Student: What is the target, and where does the binder sit on it?

Tutor: It is KhpA, a bacterial RNA-binding protein. The site spans helices, neighboring strands and loops, mixing hydrophobic, polar and charged side chains. All structures and binding effects here are computed predictions, not measurements.

Student: The target sequence is: MKQLVETIVKALVDSPEEVVVTEIAGEQSVTYEIKVGQKDTGKVIGKMGHTAQAIRTIIRAASAKTGKSATVQIDSMNDEQAETGLEEEQ

The starting nanobody, numbered sequentially rather than by an antibody scheme, is: QVQLVESGGGLVQAGDSLRLSCAASGLTSSINELGWFRQAPGREREFVASILWDGTPYYGTDSVKGRFAISRDNAKNTMYLQMNSLKPEDTAVYYCAAEGVRGYRYTWAYWGQGTQVTVSS

Computed backbone of the complex, before any changes:
Amino acid sequence: MKQLVETIVKALVDSPEEVVVTEIAGEQSVTYEIKVGQKDTGKVIGKMGHTAQAIRTIIRAASAKTGKSATVQIDSMNDEQAETGLEEEQ
Amino acid sequence: QVQLVESGGGLVQAGDSLRLSCAASGLTSSINELGWFRQAPGREREFVASILWDGTPYYGTDSVKGRFAISRDNAKNTMYLQMNSLKPEDTAVYYCAAEGVRGYRYTWAYWGQGTQVTVSS
């Protein structure tokens, strides 16, 4: 599952070498934390989050055999820098 | 702003049913999913169920899937969790949450304060 998520995300971005996928397993669910380069965040999230939701739909379908629910979380690799920059302008 | 307020928790006996409600306000078009999580003492918060804007449900485990049903009433902006055949193991604080875009992230970004469900034997 982690490799499937990586493959999909790397196909969407301009900097596939910056893609990091972390599997966070709980007892009854799994979260795939996806980090991408700052300029690629919008490509993976998409307008209104539609691309991210599509990724999650695929992952949910693929993980149905495991009996655990799966979800995704998408962050920028440098998310804190972007937020800090916005805060400083205020 | 997005606000989520849970209600309907309480103390019940094993085998009873209970319906939780989550009143949602301030939802934006970039919020794609509403859901329920729960946290029992000494355990990590776990996913229970979620529902898309079109009514498609998802459930966390097979034991929950057979006993719990998630629904939404778009006219009231309210999500429900019907919990049947409750067991002491279902005792937890139940949280309503919303998933979508917040800032530069896609995640479960908004959470309610929680409602306690206690199931005694």

Can you tell me whether R105Y makes it a weaker binder?

Tutor: Yes, it is predicted to be far weaker. Arg105 in CDR3 forms a salt bridge with the target's Asp75. Tyrosine has no charge to offer, which may be why no reliable pose emerges.

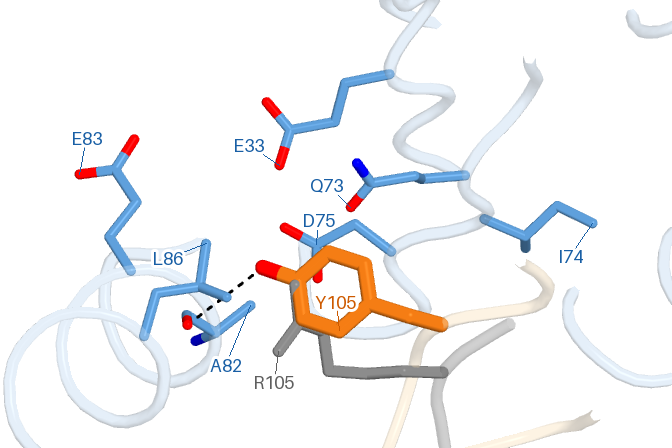
R105Y near the target's Asp75 and Glu83, with the old side chain gray, the new one orange and target residues blue. Only one of the repeated predictions is pictured each time, with dashes for its possible hydrogen bonds; the description keeps to bonds found in a majority of the models.

Student: How does Y58S compare with the running best, still the starting design?

Tutor: It probably underperforms. Tyr58 in CDR2 rests against the target's Arg60, and with serine the pose is uncertain. Presumably serine is too small to cover that long side chain.

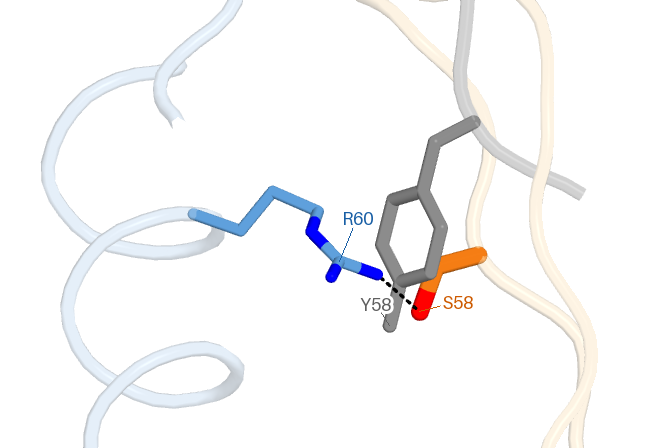
Y58S beside the target's Arg60.

Student: Would E99S disrupt binding?

Tutor: No, it enhances predicted binding and becomes the running best. Glu99 in CDR3 has a salt bridge to the target's Arg56 and a hydrogen bond to its Thr71; serine only hydrogen-bonds to Arg56. But the pose shifts: the binder's Leu52 and Tyr106 now meet the target's Gln53, Tyr104 reaches its Thr41, and the binder's Glu46 leaves the like-charged target Glu27. That refit may outweigh the lost contacts.

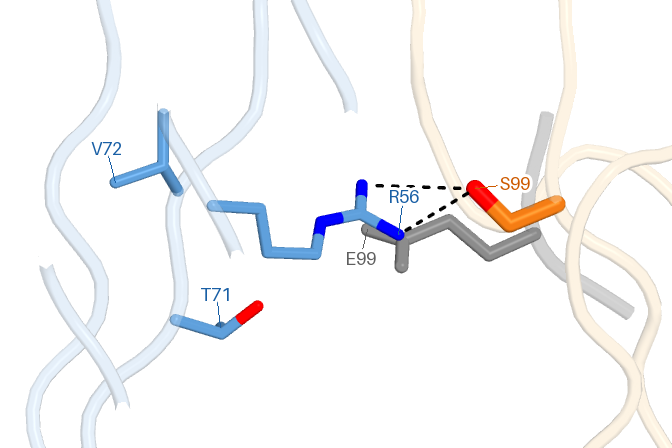
E99S with the target's Arg56, Thr71 and Val72.

Student: Suppose Y58F+G103Y were present. Would the binder be poorer?

Tutor: Yes, far poorer in the model, with no dependable pose. Position 58 loses the hydroxyl from its ring against the target's Arg60, while Gly103 in CDR3, which has no steady contact, gains bulk. Either could be responsible.

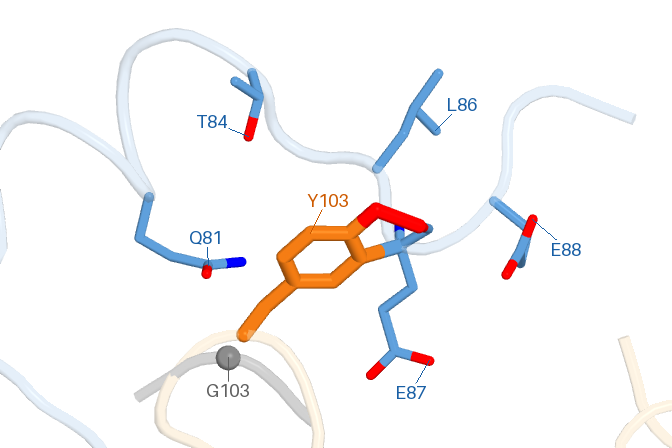
G103Y near the target's Gln81, Leu86 and Glu87.

Student: After V101W+Y106V, does it bind more or less avidly?

Tutor: Much less avidly, the prediction suggests, and the pose is unresolved. In CDR3, Val101 touches the target's Ile45 and Met48, while Tyr106 lies against its Gly49, Ala52, Gln53, Arg56 and Ile74. Tryptophan may crowd one spot or valine underfill the other.

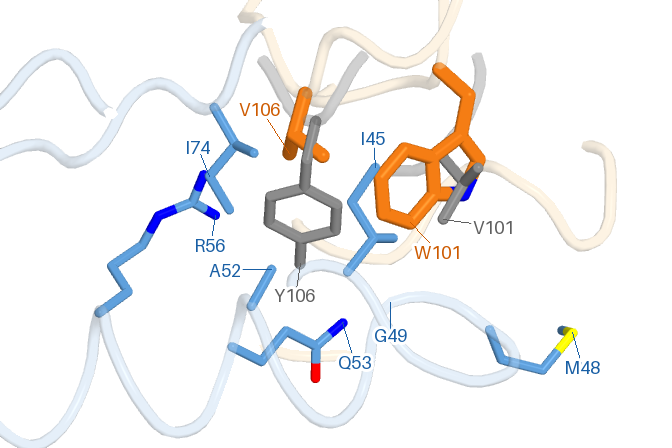
V101W+Y106V among the target's Ile45, Met48, Ala52 and Ile74.

Student: Is binding preserved, improved or reduced following G103R?

Tutor: Reduced, by prediction. Where glycine has no stable partner, arginine touches the target's Ala82, and the binder's Tyr104 picks up the target's Gln81. Added contacts don't explain a decline; perhaps the loop needs glycine's flexibility.

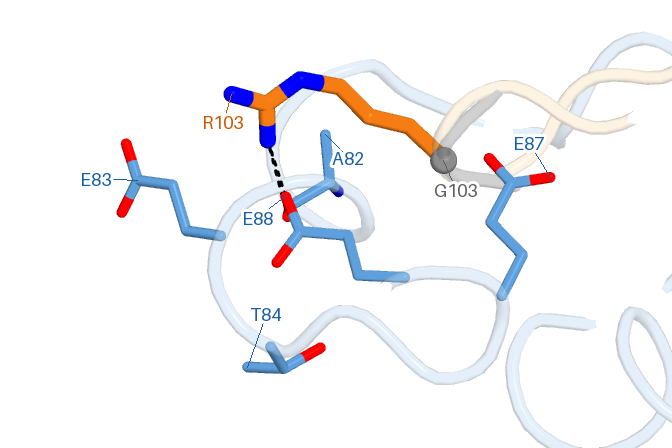
G103R near the target's Ala82, Glu83 and Glu87.

Student: I wonder whether Y106F+T107G makes it a weaker binder.

Tutor: Stronger, in fact, as modelled, and both mutations join the running best. Phe106 gives up tyrosine's hydrogen bond to the target's Gln53, keeps the backbone hydrogen bond to its Ile74 and adds contact with its Ile45. Next door, Thr107 leans on the target's Gln73, which glycine only grazes. A more hydrophobic ring or a freer backbone could help, but the two can't be separated.

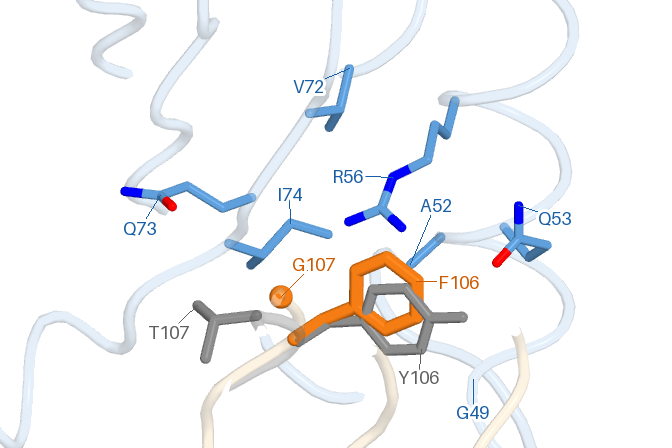
Y106F+T107G with the target's Ala52, Gln53, Arg56, Gln73 and Ile74.

Student: Evaluate F106S+W108M against the running best.

Tutor: It probably falls far short, and no convincing pose is found. Serine removes the ring lying between the target's helix and strand, while Trp108 in CDR3 only brushes the target's Arg56 and Thr71. Losing Phe106 looks the likelier cause, though tryptophan could support the loop.

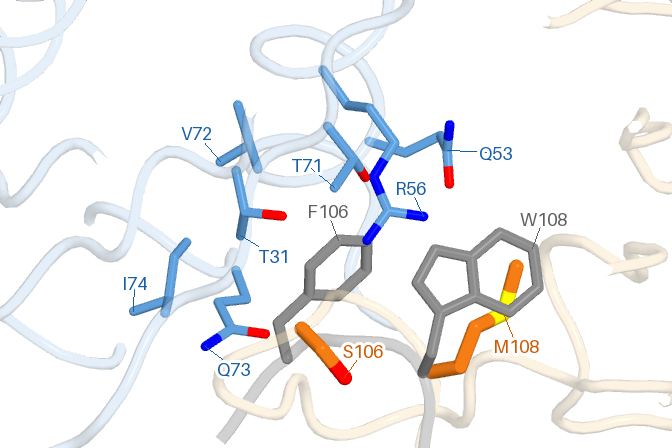
F106S+W108M laid onto the earlier design's pose, near the target's Gln53, Arg56, Thr71 and Ile74.

Student: Would R105A disrupt binding?

Tutor: Yes, severely, according to the model. In this running best, Arg105 pairs with the target's Glu83. Alanine has neither charge nor reach, and the binder finds no settled position.

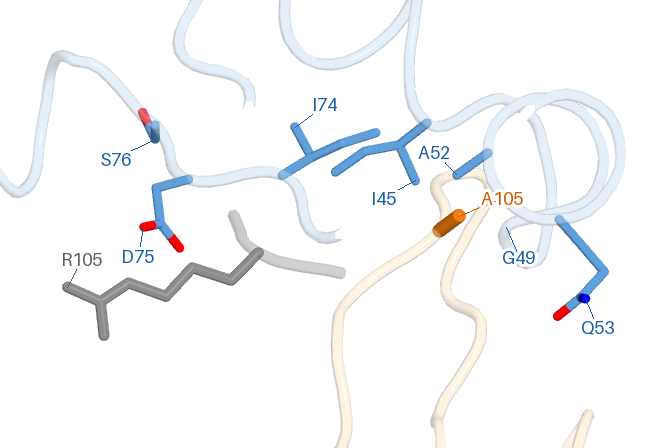
R105A laid onto the earlier design's pose, near the target's Ile74, Asp75 and Ser76.

Student: Suppose it were R105H. Would that be a poorer binder?

Tutor: Yes, a much poorer one is expected, again without a trustworthy pose. Histidine is shorter and mostly neutral, so it likely cannot replace the salt bridge to the target's Glu83.

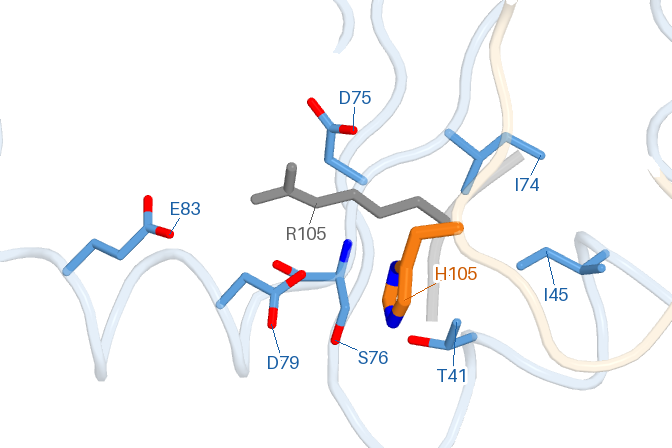
R105H laid onto the earlier design's pose, near the target's Asp75, Asp79 and Glu83.

Student: With V101L, is binding more or less avid?

Tutor: Far less avid, the calculation suggests. Val101 sits against the target's Ile45, and leucine yields no credible pose. Both are hydrophobic, so the trouble may be leucine's extra length or different branching.

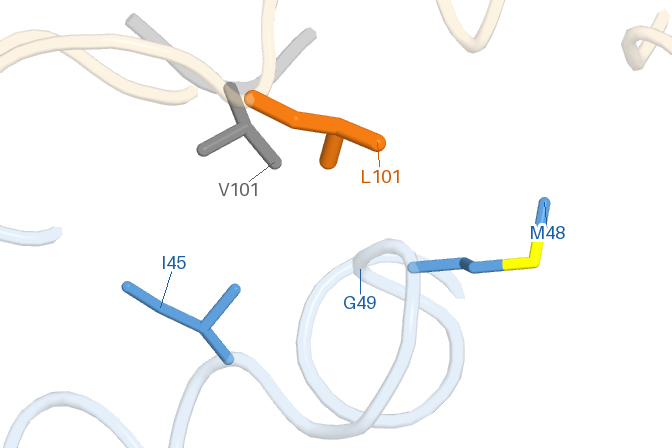
V101L beside the target's Ile45, Met48 and Gly49.

Student: Does G107N preserve, improve or reduce binding?

Tutor: It reduces predicted binding. Asparagine presses on the target's Gln73, which glycine hardly touches, but the binder's Asn32 loses the target's Gln53, and Phe106 loses its hold on the target's Ile45. A side chain here may nudge the binder out of place.

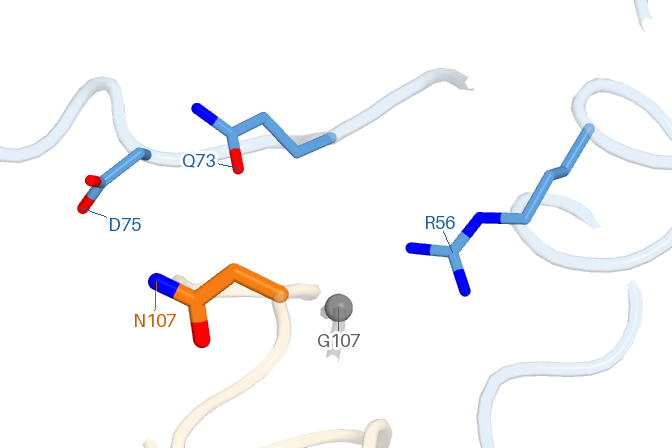
G107N with the target's Arg56, Gln73 and Asp75.

Student: Might A109F make it a weaker binder?

Tutor: No, it is predicted to be stronger, and it is carried into the running best. Neither alanine nor phenylalanine at this CDR3 position makes steady contact, and Phe106 even loses contact with the target's Ile45. The contacts don't explain the gain; the ring might brace the loop.

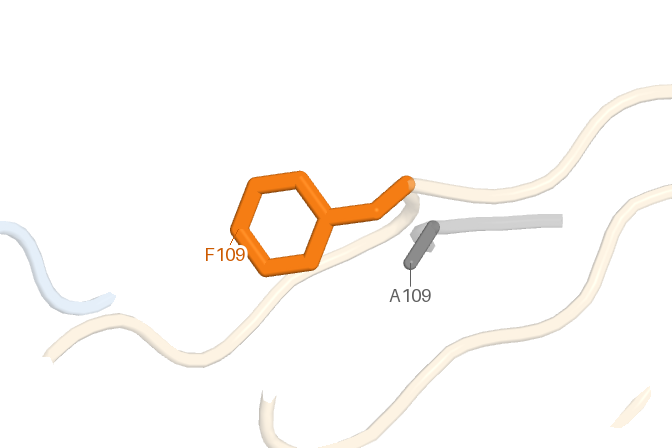
A109F, with no target residue close enough to be drawn.

Student: How does G107Q measure up to the running best?

Tutor: It probably does worse. Unlike glycine, glutamine lies firmly against the target's Gln73 and hydrogen-bonds to its Asp75. As with asparagine, extra contact doesn't pay, suggesting that glycine's small size or backbone freedom matters more.

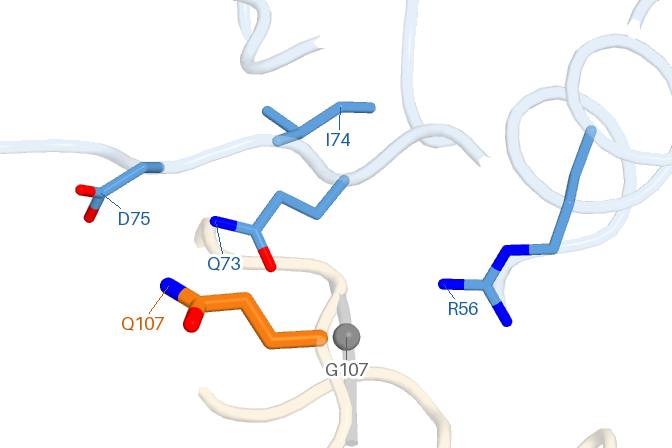
G107Q with the target's Arg56, Gln73 and Asp75.

Student: Would R105L disrupt binding?

Tutor: Yes, the model shows heavy disruption and no clear pose. Arg105 now forms salt bridges with the target's Asp75 and Glu87. Leucine offers bulk without charge, so, like the earlier replacements, it seems ill suited to these acidic neighbors.

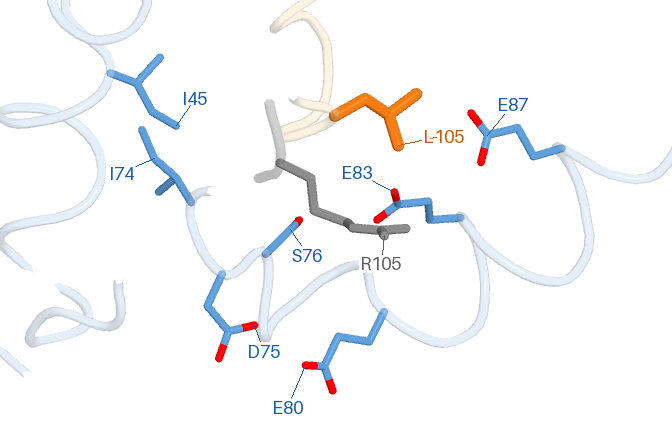
R105L near the target's Asp75, Glu83 and Glu87.

Student: Suppose S29Y were present. Would the binder be poorer?

Tutor: No, about as good as before by prediction, so the running best stands. Ser29 in CDR1 just skims the target's Met48. Tyrosine settles against it, but that contact apparently adds little.

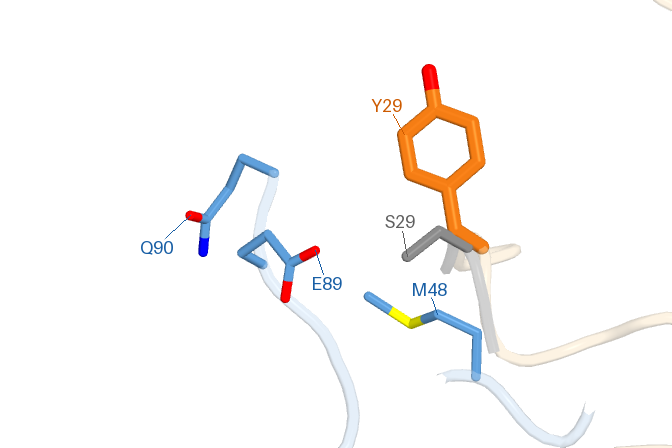
S29Y near the target's Met48, Glu89 and Gln90.

Student: After Y58W, does it bind more or less avidly?

Tutor: Apparently neither; computed binding is about unchanged, and tyrosine stays. Tryptophan keeps the contact with the target's Arg60 and adds its Ala61. Given the serine result, an aromatic face seems useful here, while a larger one brings no clear benefit.

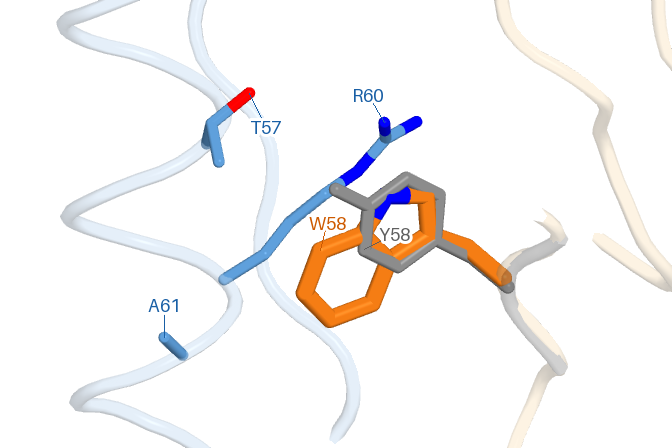
Y58W with the target's Thr57, Arg60 and Ala61.

Student: Is binding preserved, improved or reduced following F106M?

Tutor: Greatly reduced, in the prediction, with no well-defined pose. Phe106 nestles among the target's Gly49, Ala52, Gln53, Arg56 and Ile74. Methionine is hydrophobic too, but flexible, so the site seems to need a flat, rigid ring.

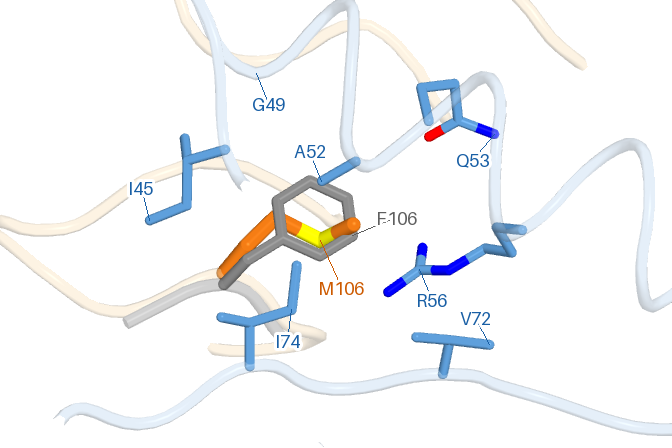
F106M among the target's Gly49, Ala52, Gln53, Arg56 and Ile74.

Student: Which design is best overall?

Tutor: The one carrying E99S+Y106F+T107G+A109F, predicted to bind far better than the start, with a confidently modelled interface. Its sequence is: QVQLVESGGGLVQAGDSLRLSCAASGLTSSINELGWFRQAPGREREFVASILWDGTPYYGTDSVKGRFAISRDNAKNTMYLQMNSLKPEDTAVYYCAASGVRGYRFGWFYWGQGTQVTVSS

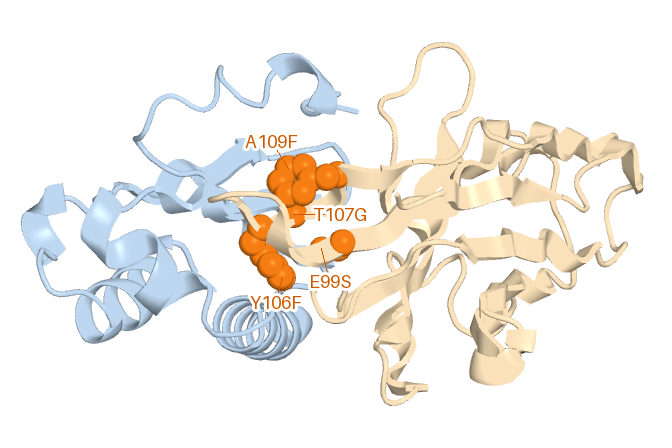
The final complex, with the target pale blue, the binder pale orange and side chains that differ from the start as orange spheres.

Student: So what does this target want from a binder?

Tutor: The predictions favor a CDR3 with an aromatic ring at 106, its backbone bonded to the target's Ile74; arginine at 105, facing the target's Asp75 and nearby glutamates; and compact valine at 101, against the target's Ile45. They prefer serine to glutamate at 99, by the target's Arg56, along with glycine at 103 and 107 and, for unclear reasons, phenylalanine at 109.

Outside CDR3, they favor tyrosine or tryptophan at 58, over the target's Arg60. The binder's Glu33 also forms salt bridges with the target's Arg56 and Arg60, though it is never varied.

They argue against removing the charge at 105, losing the ring at 58 or 106, enlarging 101, or replacing those glycines merely to add contacts.